# Reshaping a minibinder against a Cetobacterium metallohydrolase

The starting design was a 71-residue minibinder that lay with its first helix along a D-Ala-D-Ala carboxypeptidase family metallohydrolase from Cetobacterium. Every structure and outcome here was computed, not measured.

Target sequence: MNKKISNYFSEKESIKSSTGDRLGIKNVVPENLKKIVAYTAARMDTVRLFLNVPCTVNSFYRNLQLNNAVGGSKTSDHMNGRAIDFVPVGMNLREAYNKIKNSGLSYDQLIIYPNQRFIHISFKDDITTERKMAFEK

Starting binder: MEINFEFFDGKELMYLAENLINAVANFLRKKGLGGEKEVEKLEREFERAEYDDEKYKKIYEKAKELMLKYQ

Structure prediction before any mutation:
């Protein structure tokens, strides 16, 4: 059953991985991270509202096995459910990145990946400690 | 549309409301679209909310409606 965890995002989106499916890796949000994942999804709702276009989730929560399989950093914010990789649908990627960057919305990291054609966004539990770091990789 | 408060307490709701208010204020002022009095009212409501979950939720919904109105 595909339950909503925020206004725009679902439980299935929170664990989505084509790599995990191909390799048979079971990627499930542990109970102690469900609140964090829901909060991150709610923060992304605000980004989605601001952009006013659909946002396809490429990657959200990754367990350790999945993170290793995709070559993720050992300190990846995806492993704690605090980061989302997404693609704006019907809006130029650079335009979406710039809109978020100039929006007054808070975030910890905002990273555009023009070659891989997605945006990575991350948040902290305490919004007052978010770094608002925006850059290209 | 409602945030699922089963997962959140007043602190998380406060952060969500404040973050959206700040974005709406930035959007309206940068575009010169008006709505400044409406945003100032929401900012005052936020300052008075004192960790009341229902107030933060209502403020978030009003900020969302204001954003949608001017987009």
């Amino acid at each position: 059953m595909n339950k909503k965890i925020s206004n725009y995002f679902s439980e299935k989106e929170s664990i989505k991985s084509s790599t995990g499916d191909r390799l048979g890796i079971k990627n499930v949000v542990p109970e102690n991270l469900k609140k964090i994942v829901a909060y991150t999804a709610a923060r992304m709702d605000t980004v989605r509202l601001f952009l006013n276009v659909p946002c396809t989730v490429n990657s959200f929560y990754r367990n350790l096995q999945l993170n290793n399989a995709v070559g993720g950093s050992k300190t990846s914010d995806h492993m704690n459910g605090r980061a989302i990789d997404f693609v704006p649908v019907g809006m130029n990627l650079r335009e979406a990145y710039n809109k978020i960057k100039n929006s007054g919305l808070s975030y910890d990291q905002l990273i555009i990946y023009p070659n891989q054609r997605f945006i990575h966004i991350s948040f902290k539990d305490d919004i007052t400690t978010e770094r608002k770091m925006a850059f290209e990789k | 549309m409602e945030i699922n408060f089963e997962f959140f307490d007043g602190k998380e709701l406060m952060y969500l409301a404040e973050n959206l208010i700040n974005a709406v204020a930035n959007f309206l002022r940068k575009k010169g679209l008006g709505g400044e009095k409406e945003v100032e009212k929401l900012e005052r409501e936020f300052e008075r909310a004192e960790y009341d979950d229902e107030k933060y939720k209502k403020i978030y919904e009003k900020a969302k409606e204001l954003m949608l109105k001017y987009q």

The binder's N-terminal loop and helix 1 covered a helical stretch of the target running from K35 to F50. Helix 1 also reached the target's N102–S106 loop, D126 and I127, while helix 3 leaned on target T46, L49 and F50. Each mutant was built on the best design so far and compared with it.

## E2K + D9T + Y15D

This mutant ranked about level with the start and was not kept. Binder position 2 had only grazed the target. T9 gave up a salt bridge to target K35, and D15 traded a hydrogen bond with target D126 for an encounter between like charges. A new salt bridge from binder K11 to D126 may have compensated.

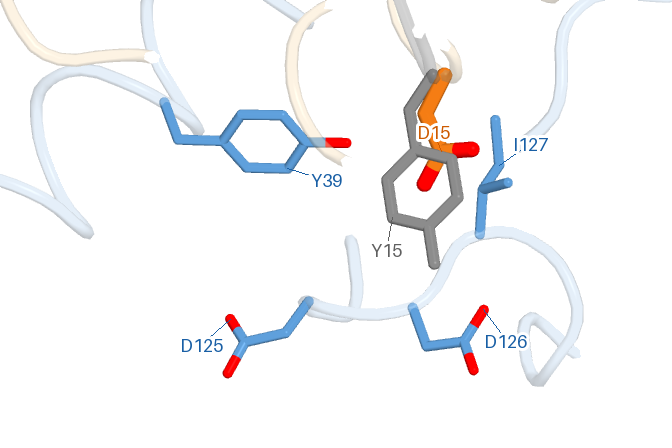
Y15D beside target Y39, D126 and I127, with the old side chain gray, the new one orange and target residues blue. Here and below, any dashes link polar atoms that lie close in one sampled model; some don't hold up in repeat predictions, and the text doesn't count them.

## L16I

L16I was predicted to bind far worse. In helix 1, leucine had rested against target Y39, A42 and R43, whereas isoleucine no longer reached R43. Isoleucine branches closer to the backbone, so shape probably mattered here beyond hydrophobicity alone.

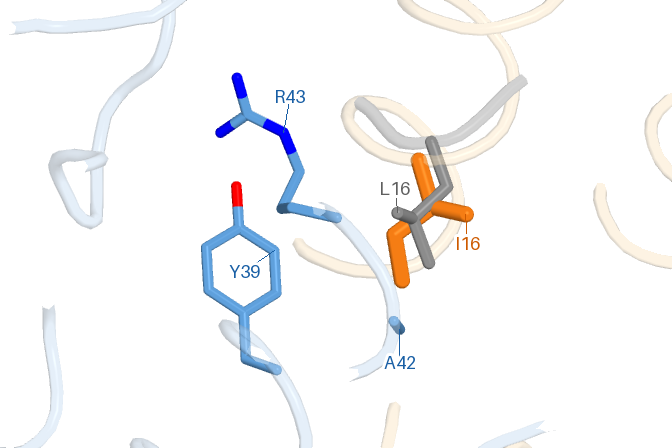
L16I with target Y39, A42 and R43.

## Y15F + A23Y + K64R

Together these replacements ranked far lower. Binder F15 lacked the hydroxyl that had bonded to target D126, Y23 touched target F50 as well as L105, and R64 stayed on target L49. The large ring at position 23 may have crowded the interface, but the contacts did not establish a cause.

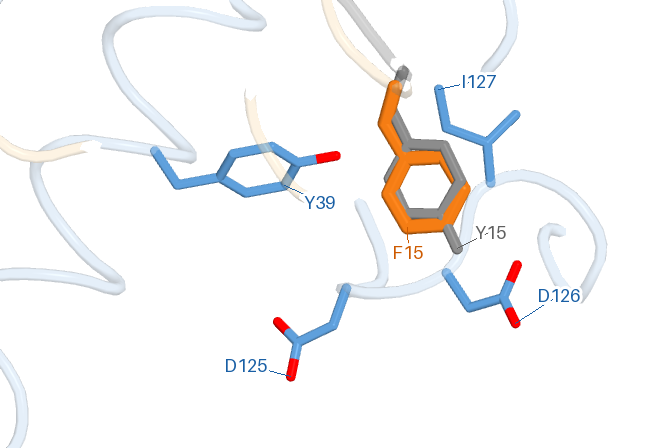
Y15F with target Y39, D125, D126 and I127.

## N19L + Y60E + Q71Y

This combination was far inferior by the score, and the binder could not be placed reliably. The original residues had all made hydrogen bonds: N19 to the target's S106 backbone, Y60 to target T46, and Q71 to the backbone of target L49 and F50. Disturbing them together was plausibly too costly.

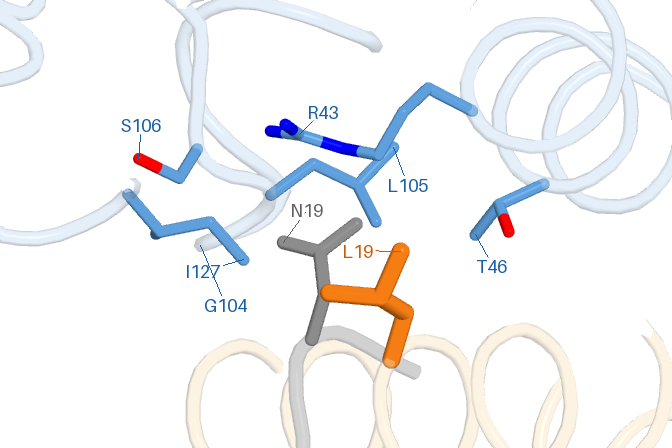
N19L near target L105, S106 and I127.

## E12M + L16M + L20S

The mutant was predicted to bind worse. Binder M12 touched target K35 but could not form a salt bridge, M16 missed target R43 as isoleucine had, and the small, polar S20 left target T46. Thinner packing along helix 1 was a likely cause.

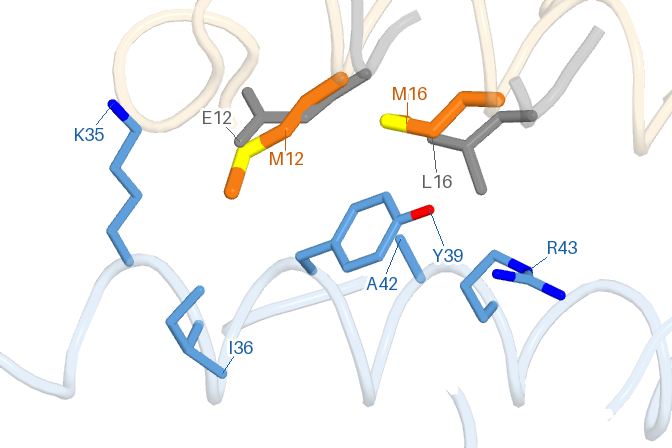
E12M and L16M with target K35, Y39, A42 and R43.

## M67L

M67L ranked far higher and became the best design so far. In helix 3, methionine had touched target F50, and leucine spanned both L49 and F50. Binder A23 and V24 also settled against F50, suggesting that the branched side chain helped both helices close around this hydrophobic patch.

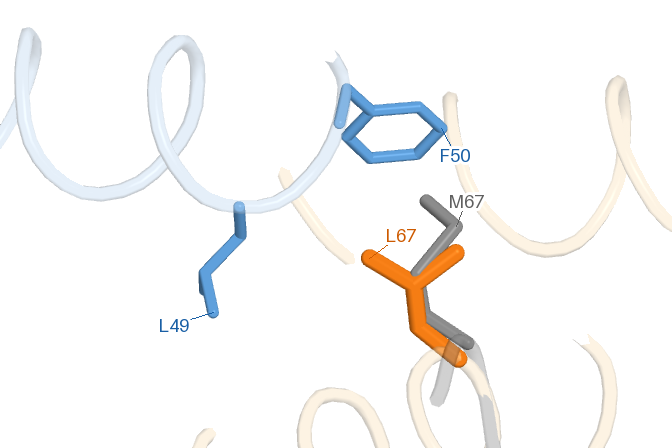
M67L against target L49 and F50.

## F7H + L16K + N19Q + N26E

Predicted binding was far worse with this set, and no dependable pose emerged. Binder F7 had covered target A38, while N19 and N26 had bonded to the target's loop backbone. K16 put a positive charge where leucine had packed beside target R43, a plausible but unisolated liability.

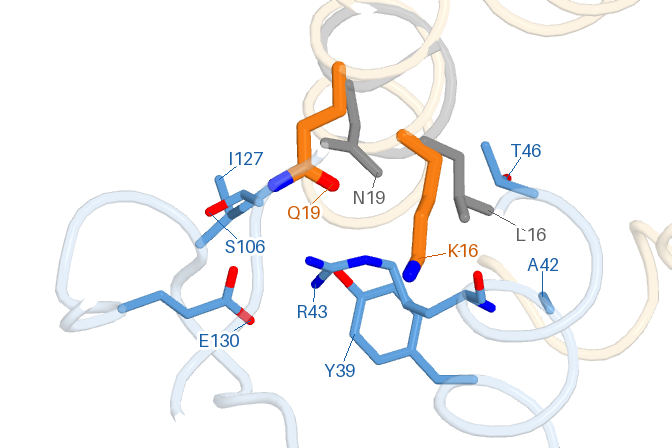
L16K and N19Q, overlaid on the earlier design's pose, near target Y39, R43, S106 and I127.

## E12Q

E12Q left the ranking essentially unchanged and was not adopted. Glutamine, in helix 1, lost the salt bridge to target K35 but still lay on target Y39. That charge pair therefore seemed dispensable, at least with binder D9 still present.

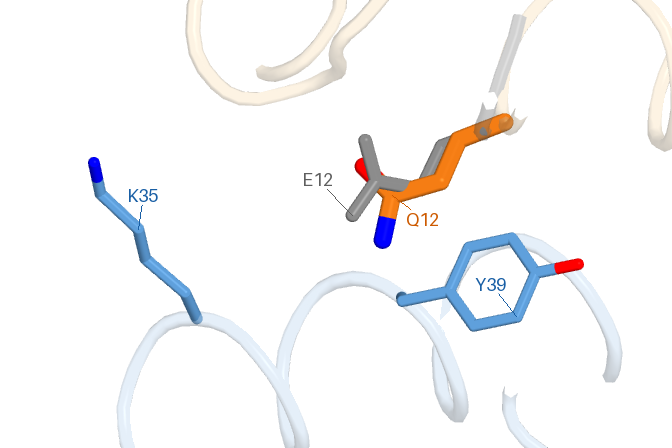
E12Q with target K35 and Y39.

## E2P + F7L + F8L

These replacements in the N-terminal loop were superior by the score and were all carried forward. Binder P2 remained peripheral, L7 kept contact with target A38, and L8 held target A38 and Y39 but released A42. Binder F5 took up A42, and N4 made a backbone hydrogen bond to target N7, so the gain may have come from the loop resettling.

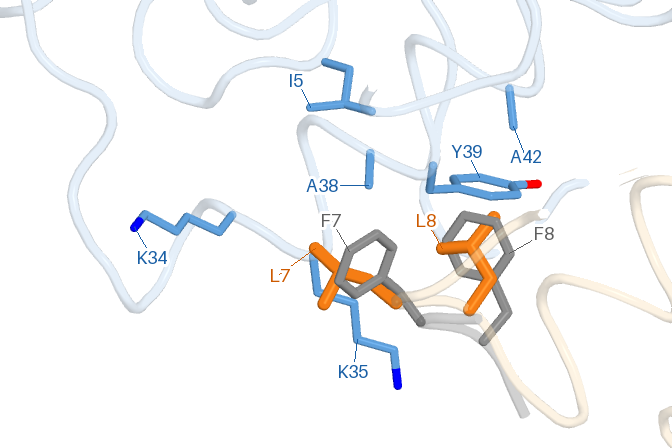
F7L and F8L near target K35, A38, Y39 and A42.

## D9Q + Y15W + N26L + L67I

This mutant ranked lower. Binder Q9 lost the salt bridge to target K35, W15 lost the hydrogen bond to target D126, and L26 could not bond to the backbone of target N102 and S103. I67 kept target F50 but let go of L49, undoing a contact that leucine had added. Any of these could have contributed.

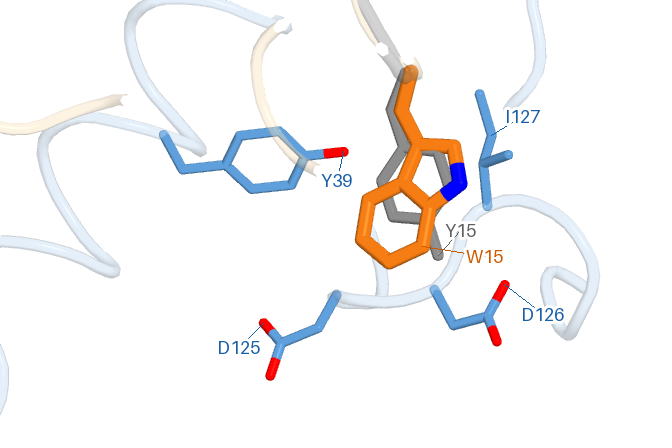
Y15W with target Y39, D125, D126 and I127.

## F5K + L7Q + E12D + K64P

The result was far inferior by the score, with the binder's placement uncertain. Polar side chains replaced the hydrophobic loop residues on target A42 and A38, and the acid facing target K35 was shortened. Proline, which cannot donate a backbone hydrogen bond, may also have distorted helix 3 where it met target L49.

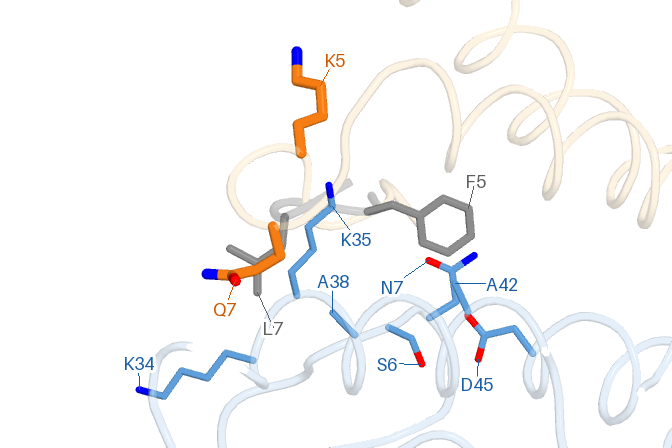
F5K and L7Q near target N7, A38 and A42.

## E12D + Y15F + L67R

This trio ranked about the same and was set aside. Binder D12 kept the salt bridge to target K35. F15 lost the hydrogen bond to target D126 but retained its ring packing, and R67 still lay across target L49 and F50, presumably using its aliphatic stem. E12D and Y15F were thus tolerable here, pointing toward their companions in the earlier setbacks.

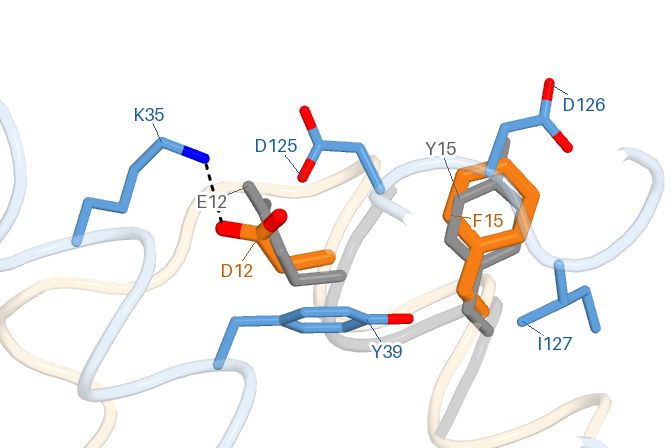
E12D and Y15F with target K35, Y39, D126 and I127.

## L8F + N19Q + L20M + N26S

Predicted to bind better, this mutant became the best design so far. The restored binder F8 regained target A42, Q19 preserved the bond to the target's S106 backbone, and M20 extended from target T46 to L49. S26 touched target F50 and, like binder N22, bonded to the target's G104 backbone. No single replacement could claim the gain, though N19Q was evidently not harmful in every setting.

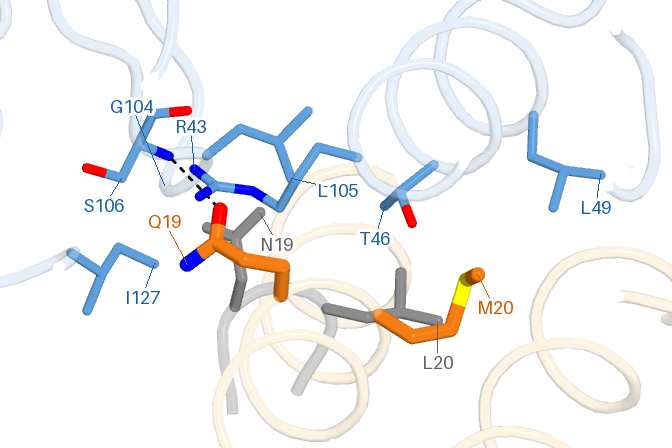
N19Q and L20M with target T46, L49, S106 and I127.

## N22D + A23N + Y60S

The ranking fell sharply, and the prediction gave no trustworthy arrangement. Binder N22 had bonded to the target's G104 backbone, A23 had sat against target F50, and Y60 had bonded to target N7. Aspartate lacks the amide donor, asparagine is larger and more polar than alanine, and serine has little reach, so each was suspect.

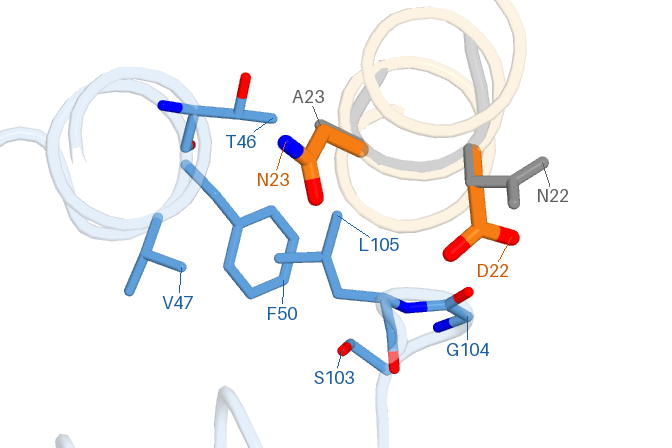
N22D and A23N, overlaid on the earlier design's pose, near target F50, G104 and L105.

## L7M + S26N + F27M

Predicted binding hardly moved, and these replacements were dropped. Binder M7 packed more closely on target K35 and A38, N26 bonded to the backbone of target S103 instead of G104, and M27 largely withdrew from target F50. Gains and losses may have cancelled.

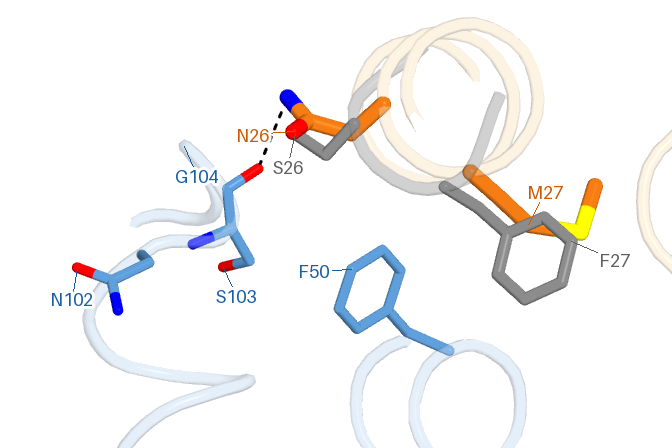
S26N and F27M with target F50, S103 and G104.

## N22I

N22I was roughly equal by the score and was not retained. In helix 1, isoleucine exchanged a hydrogen bond to the target's G104 backbone for packing on G104 and L105, apparently an even trade.

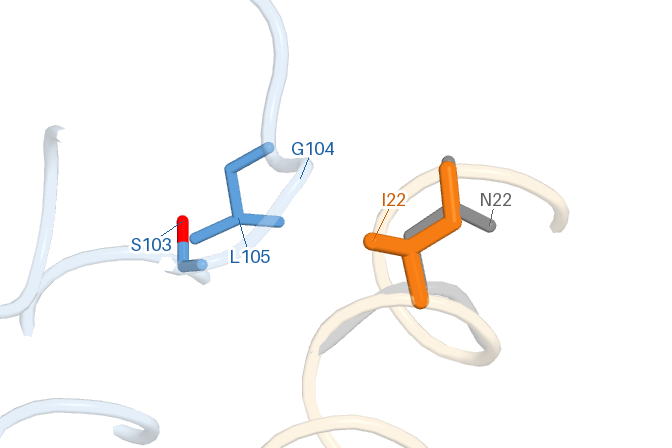
N22I with target S103, G104 and L105.

## The final design and what the target wants

The best design overall carried E2P + F7L + N19Q + L20M + N26S + M67L. It ranked far higher than the start, and its interface was predicted with confidence.

Final binder: MPINFELFDGKELMYLAEQMINAVASFLRKKGLGGEKEVEKLEREFERAEYDDEKYKKIYEKAKELLLKYQ

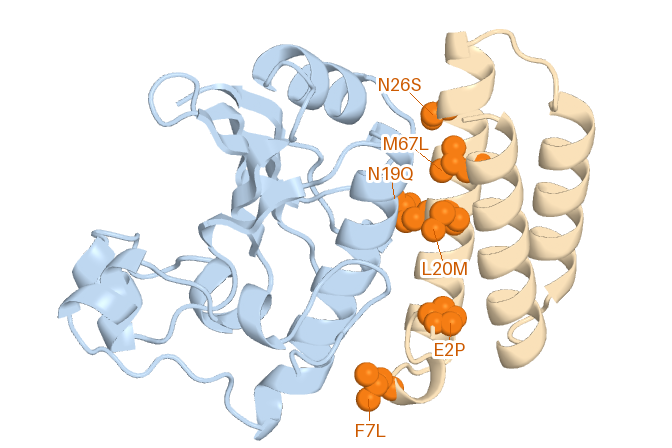
The final complex, with the target pale blue, the binder pale orange and side chains that differ from the start as orange spheres.

The predictions favored well-fitted hydrophobic packing along the target's helical face. The clearest evidence came from single replacements: leucine beat isoleucine at binder position 16, against target Y39, A42 and R43, and beat methionine at 67, by target L49 and F50. Binder M20, a small A23 and F27 filled out the latter patch, while phenylalanine or leucine at 8 covered target A38 and Y39.

Around that core, the favored designs had an aromatic ring at binder position 15, by target D126 and I127. They also had an amide at 19 and a small polar residue at 26 to bond with the target's loop backbone. The salt bridge from binder position 12 and the hydrogen bond from 22 each appeared optional.

The predictions argued against replacing binder L16. More tentatively, since these changes came in groups, they disfavored enlarging A23, shrinking position 20, replacing Y60, making the loop's hydrophobic residues polar and putting proline into helix 3.